User: The target is a bacterial HIT domain-containing protein, and the binder is a nanobody. What site does it cover?

Target: MPIDATLPYDDANIFARILRGEIPCTRVYEDDHALAFNDINPQAPHHVLVIPTGRYVSWDDFSANASDAEISGFVRAVGAVARAAGLVEPGYRLLANVGGDAHQEVPHLHVHIFGGRPLGPMLAR

Starting nanobody: QVQLQESGGGLVQPGGSLRLSCAASGSISSFLGIGWYRQPPGKQREWVATITSGGSTNYADSVKGRFAISRDNAKNTVYLQMNDLKPEDTAVYYCNAFTYSSESWGQGTQVTVSS

A model of the two together, with the target as the first chain:
């Protein structure tokens, strides 16, 4: 079910629980600004989620309210994960869903990295 | 919405064992994971253990080596085996089933560890 991404940050969301160590995950990258882990239901041969360690509901919340250091650290982490997975040469897709029309399901900013096969063209509408 | 029902709580002496059950009204394989939380008297609810749909488990440091979480998909039930119980394990124990965007809580079952 999509979430209302305009509500205040809820510390009970599953990505906050992952950050606290309550839910096990396959971690592939971690620093002060970001945690990256494999999606439990992968949609491509490489399907990694990258989340900021800070309490941001969405890309909109993050881009408006995060510090320069948090933004820089998070963006660099996303790039580092894609490079470590060998995805630069073949190419990959970054995706962040915001709110209901994009079917955002978790109220904590997460960037998907998809790769490892041809991914098809962008959404048709 | 899936409903959760905890059972198996009770009064036990220190060093004793209990097995808690969390029965779901629907398939537990539809959740990303199921966890146990507890609320000690006068304290905030705290995480105890989690089992994912893929079978991975994790435990709070205070219960590692003493508690074991498991699942039976055919019975739509998750278990918490609690061994070597201590007075500080006294709490109401809740199960929690979660997806990406939603969660369900049970009503809780009381565990009291006392001489």
């Amino acid at each position: 079910m999509p979430i209302d991404a305009t509500l205040p940050y809820d510390d009970a969301n599953i990505f906050a629980r992952i950050l606290r160590g309550e839910i096990p995950c396959t971690r592939v990258y971690e620093d002060d600004h970001a945690l990256a882990f494999n999606d439990i239901n992968p949609q491509a041969p490489h399907h990694v989620l990258v989340i900021p360690t800070g309490r941001y509901v969405s890309w909109d919340d993050f881009s408006a309210n995060a510090s320069d250091a948090e933004i820089s650290g998070f963006v660099r982490a996303v790039g580092a994960v894609a490079r470590a997975a060998g995805l630069v040469e073949p190419g990959y897709r970054l995706l962040a869903n915001v709110g209901g029309d994009a079917h955002q399901e978790v109220p904590h900013l997460h960037v998907h990295i998809f790769g490892g096969r041809p991914l098809g063209p962008m959404l048709a509408r | 919405q899936v409903q959760l029902q905890e059972s198996g709580g009770g009064l036990v002496q220190p060093g004793g064992s209990l097995r808690l059950s969390c029965a779901a009204s629907g398939s537990i394989s539809s959740f990303l994971g199921i966890g146990w939380y507890r609320q000690p008297p006068g304290k905030q609810r705290e995480w105890v253990a989690t089992i994912t749909s893929g079978g991975s488990t994790n435990y709070a440091d205070s219960v590692k080596g003493r508690f074991a979480i498991s699942r039976d998909n055919a019975k739509n039930t998750v278990y918490l085996q609690m061994n070597d119980l201590k007075p500080e394990d006294t709490a109401v124990y809740y199960c929690n089933a979660f997806t990406y965007s939603s969660e369900s809580w049970g009503q809780g079952t009381q565990v009291t560890v006392s001489s």

Reply: The site combines the target's nonpolar Ile14, Ile23, Pro24 and Val106 with its charged Arg17, Glu22, Asp39 and Glu105. Ile14 and Arg17 are helical, and the rest lie in loops. Numbering is sequential along each chain. All structures and binding outcomes here are predictions, with no measurements behind them.

User: In the binder's CDR3, Tyr100 touches target Ile14, Glu105 and Val106 and hydrogen-bonds to Asp39. Ser101 touches target Glu105 and hydrogen-bonds to Met1's backbone. Is a variant with arginine in place of Tyr100 and glycine in place of Ser101 worth synthesizing?

Reply: Probably not; predicted binding looks unchanged. Arg100 keeps the packing and forms a salt bridge with target Asp39, while Gly101 loses the hydrogen bond. The effects may cancel.

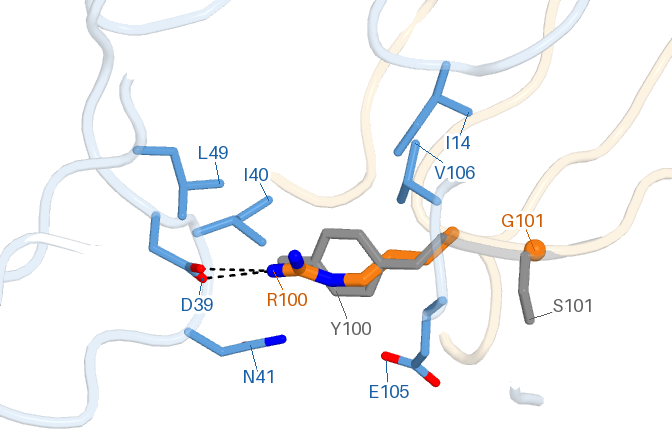
Arg100 and Gly101 (orange) replace the old residues (gray) near target Asp39 and Glu105 (blue). Here and below, any dashes link polar atoms that lie close in one sampled model; the text follows the consensus of the predictions, so the two can differ.

User: Keep or cut tryptophan in place of that same Tyr100, with phenylalanine in place of Ser101?

Reply: Cut; predicted binding worsens. Trp100 meets target Ile14, Phe15, Ile18 and Ile40, and Phe101 meets Glu105 and Val106, but this packing apparently cannot replace both lost hydrogen bonds.

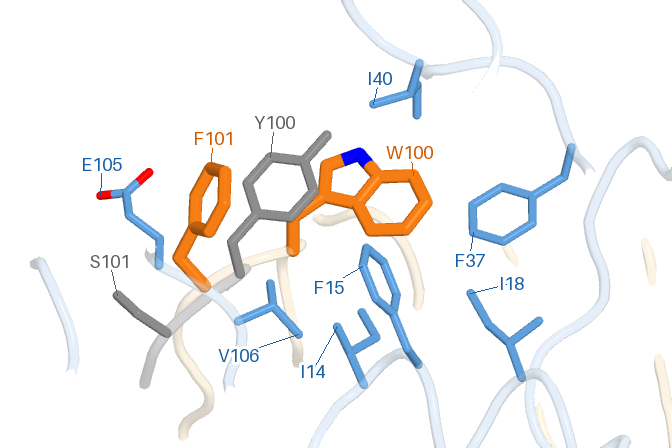
Trp100 and Phe101 with target Ile14, Phe15 and Glu105.

User: Characterise arginine in place of Tyr100 with aspartate in place of CDR3's Glu103, which pairs with target Arg17.

Reply: Favourable: predicted binding improves, making this the running best. Arg100 bridges to target Asp39, Asp103 still pairs with Arg17, and the binder's framework Tyr37 gains a hydrogen bond to Arg17. Better charge pairing may explain it, though neither mutation is isolated.

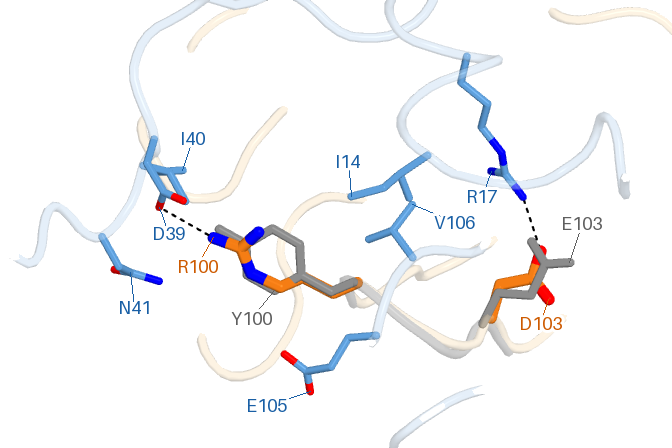
Arg100 and Asp103 with target Arg17 and Asp39.

User: In CDR2, Thr50 hydrogen-bonds to target Glu22's backbone and touches Ile23, while Ser53 grazes target Ile40. Is it worth making phenylalanine in place of Thr50, glycine in place of Ser53 and isoleucine in place of Arg100?

Reply: No, expected binding is far worse. No reliable complex emerges, perhaps because threonine's hydroxyl and arginine's charge both disappear.

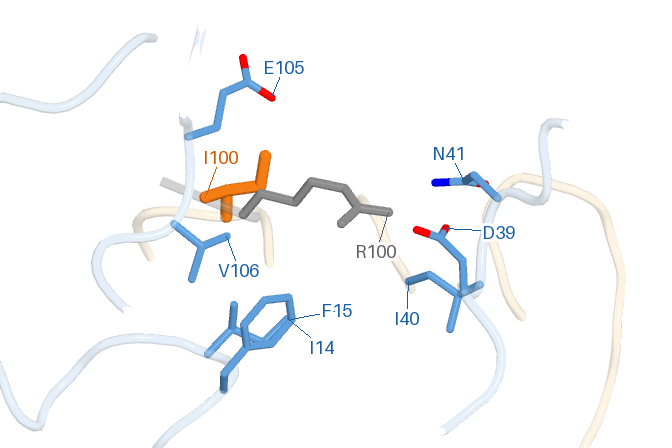
The Ile100 mutation with target Ile14 and Asp39.

User: CDR1's Leu32 grazes target Ile14 and Ile40, and CDR2's Thr52 rests on target Pro24. Your call on tryptophan in place of Leu32 with phenylalanine in place of Thr52?

Reply: Cut; predicted binding falls sharply, and the binder's placement is uncertain. Either large ring could be crowding the interface.

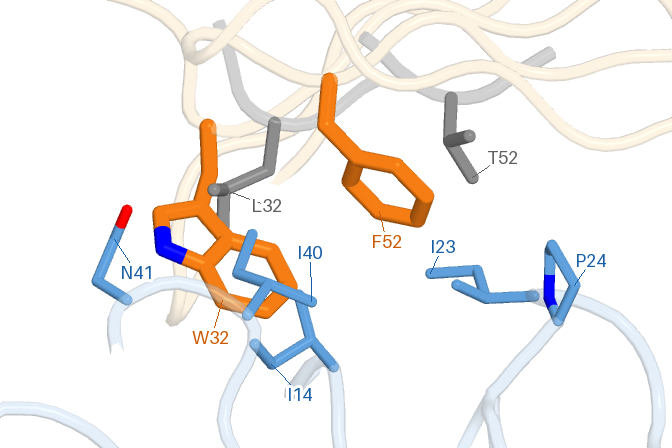
Trp32 and Phe52 with target Ile14, Pro24 and Ile40.

User: What is the effect of just alanine in place of Thr52, at that proline contact?

Reply: Very unfavourable: modelled binding suffers greatly, with no dependable pose. Alanine may be too small to cover target Pro24.

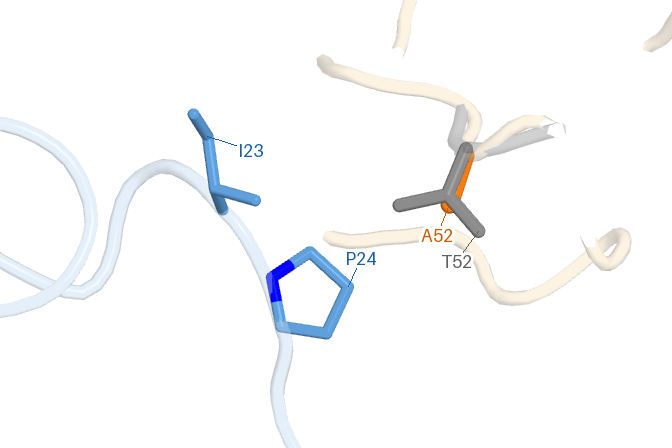
Ala52, overlaid on the earlier pose, with target Ile23 and Pro24.

User: CDR2's Ser56 touches target Pro24, and CDR3's Phe98 lies against target Ile14 and Ile23. Is methionine in place of Ser56 with tryptophan in place of Phe98 worth synthesizing?

Reply: No, it is predicted to bind far worse. The binder has no clear placement, possibly because one or both larger side chains fit poorly.

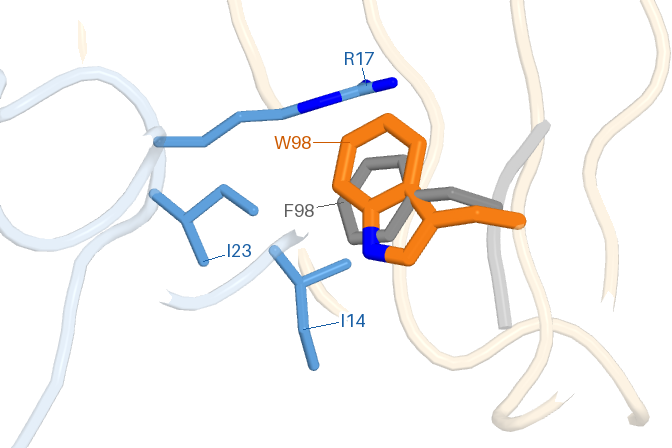
Trp98, overlaid on the earlier pose, with target Ile14, Arg17 and Ile23.

User: Ser101 contacts target Met1 and Glu105. Keep or cut aspartate in its place?

Reply: Cut; computed binding worsens. Asp101 holds on to target Met1 but loses Glu105, plausibly because like charges repel.

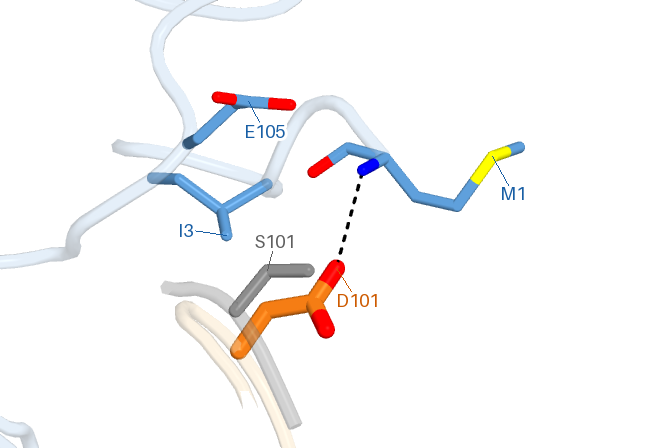
Asp101 with target Met1, Ile3 and Glu105.

User: Characterise arginine in place of CDR3's Thr99, which only brushes target Ile14.

Reply: Neutral: predicted binding is about the same, so Thr99 stays. Arg99 also hardly reaches the target, which may be why. Binder Tyr37 loses its bond to target Arg17 without evident cost.

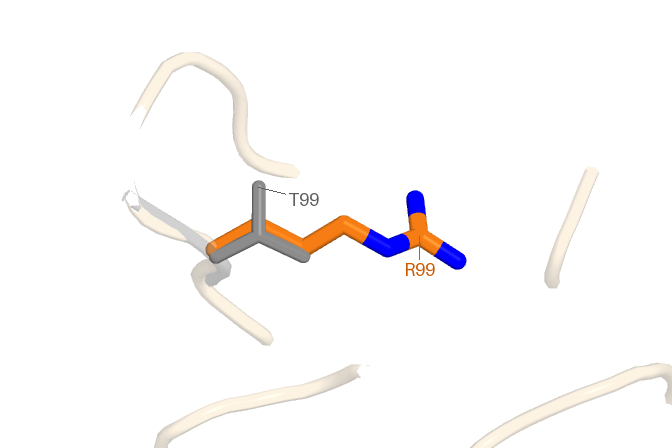
The Arg99 mutation, with no target residue close enough to draw.

User: CDR3's Asn96 hydrogen-bonds to target Arg17. Is aspartate in place of Asn96 worth making?

Reply: Yes, likely; predicted binding improves, and this becomes the running best. The hydrogen bond becomes a salt bridge. Adding charge with little change in shape seems to outweigh binder Tyr37's lost bond to target Glu22.

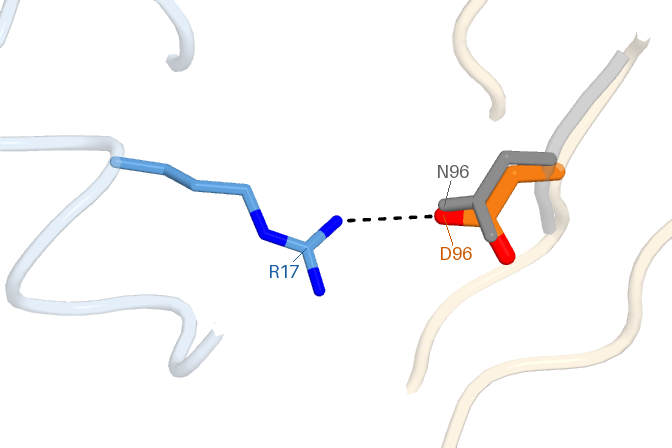
Asp96 with target Arg17.

User: Leu32 now touches target Ile40, while Asp96 and Arg100 make their salt bridges. Your call on asparagine in place of Leu32, proline in place of Asp96 and lysine in place of Arg100?

Reply: Cut; predicted binding is much worse, without a trustworthy pose. Proline removes a charge and may distort the backbone, but the other mutations could contribute.

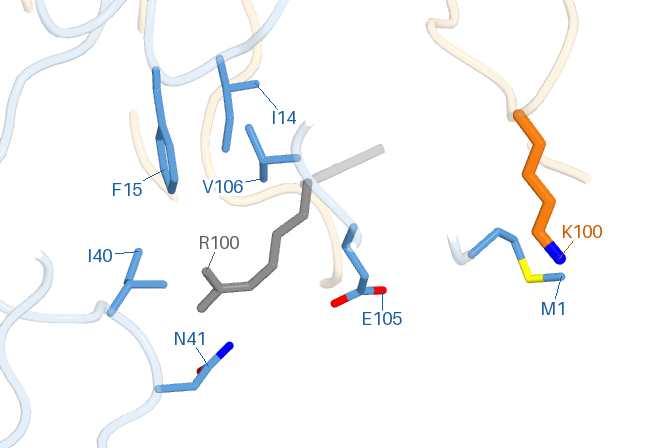
Lys100, overlaid on the earlier pose, with target Ile14 and Glu105.

User: Ser53 skims target Ile40, and Ser101 still contacts target Met1 and Glu105. Characterise tyrosine in place of Ser53 with aspartate in place of Ser101.

Reply: Strongly unfavourable for predicted binding. Tyr53 finds no stable contact, and Asp101 moves to target Ile3 and Pro107. Despite some new contacts elsewhere, Arg100 loses its salt bridge and Thr50 and Thr52 lose packing, suggesting a shifted interface.

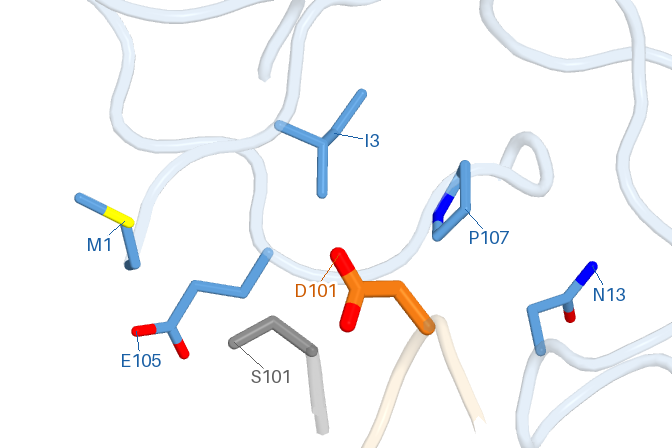
Asp101 with target Met1, Ile3 and Pro107.

User: Leu32 touches target Ile40, neighbouring Gly33 has no lasting contact, and Asp103 pairs with target Arg17. Is it worth synthesizing tyrosine in place of Leu32, alanine in place of Gly33 and serine in place of Asp103?

Reply: No, it is expected to bind worse. Tyr32 reaches target Ile14, Ile18, Ile23 and Ile40, Ala33 meets Ile23, and Arg100 adds a bridge to Glu105. Ser103 loses the pairing with target Arg17, which may outweigh those gains.

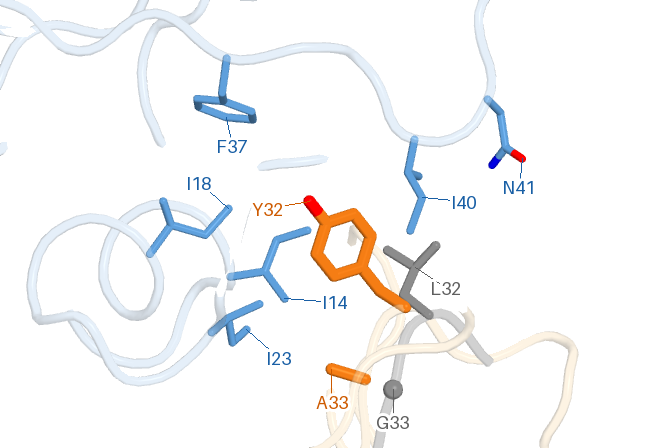
Tyr32 and Ala33 with target Ile14, Ile23 and Ile40.

User: Keep or cut arginine in place of Ser53, leucine in place of Phe98 and threonine in place of Ser101? The originals sit by target Ile40, Ile14 and Met1, respectively.

Reply: Cut; computed binding drops steeply, and no convincing complex forms. Losing Phe98's broad ring is one possible cause.

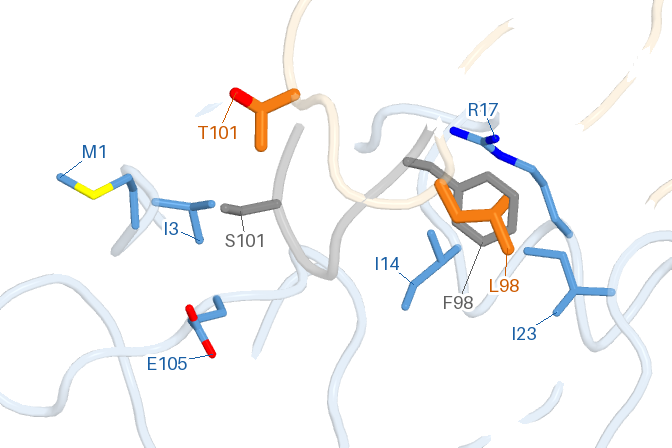
Leu98 and Thr101, overlaid on the earlier pose, with target Met1, Ile14 and Ile23.

User: Characterise glycine in place of Thr52 with histidine in place of Arg100, at the contacts with target Pro24 and Asp39.

Reply: Very unfavourable: predicted binding suffers badly, leaving the pose unresolved. Glycine has no side chain to pack, and histidine is shorter and mostly uncharged, so both contacts probably weaken.

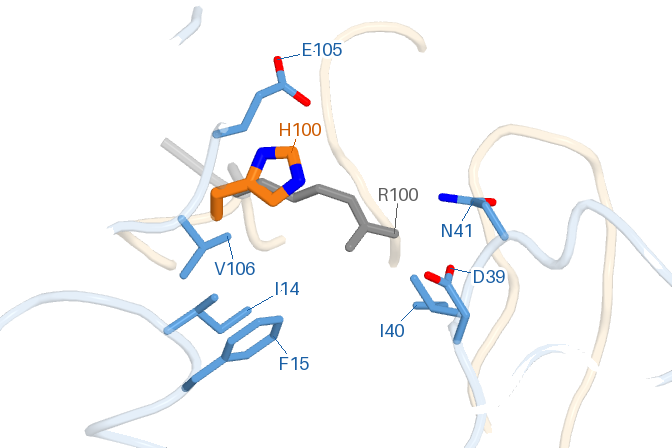
His100 with target Ile14, Asp39 and Glu105.

User: Thr50 bonds to target Glu22, CDR2's Thr57 grazes Pro24, and Asp103 pairs with Arg17. Is it worth making methionine in place of Thr50, tyrosine in place of Thr57 and lysine in place of Asp103?

Reply: No, expected binding is far worse, with no reliable placement. Methionine lacks threonine's hydroxyl, and lysine may repel target Arg17.

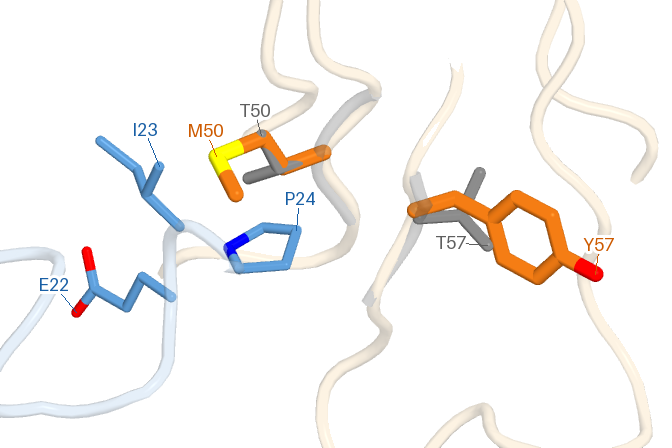
Met50 and Tyr57, overlaid on the earlier pose, with target Glu22, Ile23 and Pro24.

User: Your call on tryptophan alone in place of Leu32, which touches target Ile40?

Reply: Keep; predicted binding improves, giving a new running best. Trp32 spreads across target Ile14, Phe15, Phe37 and Ile40, probably burying more nonpolar surface. That points to Phe52 as the problem in the earlier pairing, although the background differs.

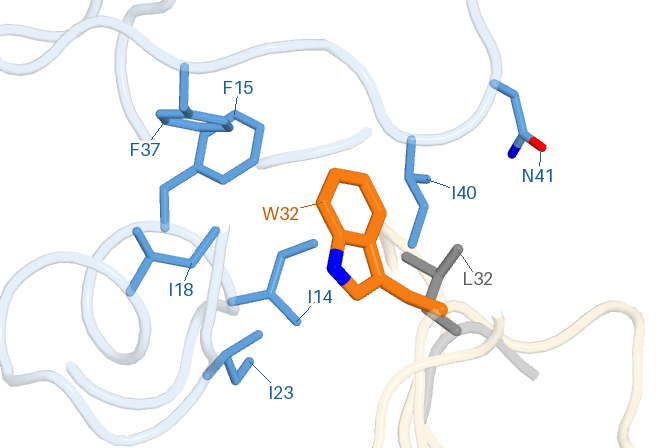
Trp32 with target Ile14, Phe15, Phe37 and Ile40.

User: Characterise isoleucine in place of Thr52, which rests on target Pro24.

Reply: Neutral: modelled binding is essentially unaltered, so the running best stands. Ile52 keeps target Pro24 and adds Ile40. Its branched shape resembles threonine's, which may matter more here than a hydroxyl.

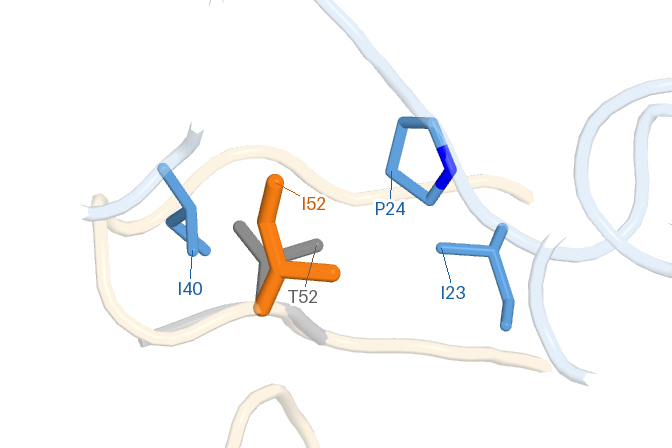
Ile52 with target Ile23, Pro24 and Ile40.

User: Ser53 and Thr57 only brush target Ile40 and Pro24, respectively. Is it worth combining isoleucine in place of Thr52, arginine in place of Ser53 and isoleucine in place of Thr57?

Reply: Yes, likely; predicted binding improves, and all three are kept. Ile52 rests on target Pro24, Arg53 lies against Ile40, and Ile57 remains peripheral. Arginine's longer reach may help, but no variant isolates it.

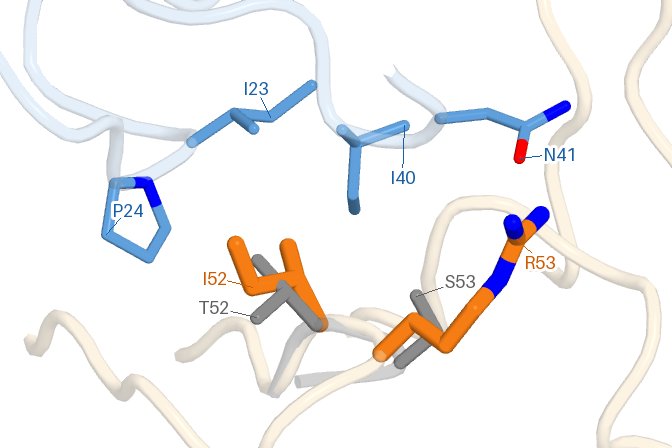
Ile52 and Arg53 with target Pro24 and Ile40.

User: Which design is best overall?

Reply: The one carrying Trp32, Ile52, Arg53, Ile57, Asp96, Arg100 and Asp103. It is predicted to bind far better than the start, with a confidently modelled interface.

Its sequence: QVQLQESGGGLVQPGGSLRLSCAASGSISSFWGIGWYRQPPGKQREWVATIIRGGSINYADSVKGRFAISRDNAKNTVYLQMNDLKPEDTAVYYCDAFTRSSDSWGQGTQVTVSS

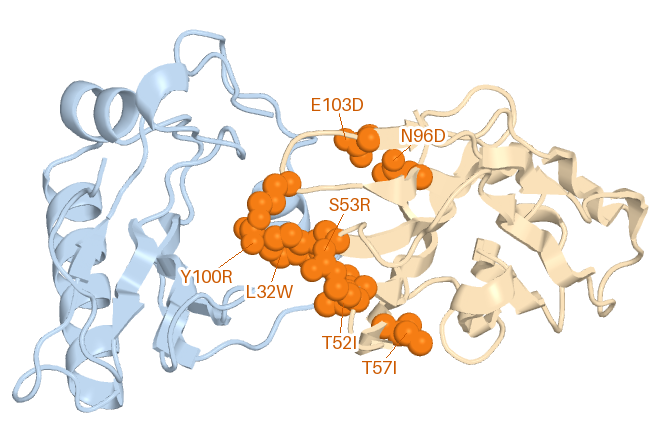
The final complex, with the target pale blue, the binder pale orange and mutated side chains as orange spheres.

User: What does this target want from a binder?

Reply: The predictions favor matched charges around a nonpolar centre. Binder aspartates at 96 and 103 pair with target Arg17, and arginine at 100 pairs with target Asp39. Aromatic Trp32 and Phe98 cover target Ile14, Ile23 and Ile40, while threonine or isoleucine at 52 suits target Pro24. Small polar Thr50, Asn58 and Ser101 hydrogen-bond to the target's backbone.

They disfavor alanine at binder position 52 and aspartate at 101. Less directly, the combined mutations argue against bulky replacements for Thr50, glycine or phenylalanine at 52, replacing Phe98, and removing either acid that faces target Arg17.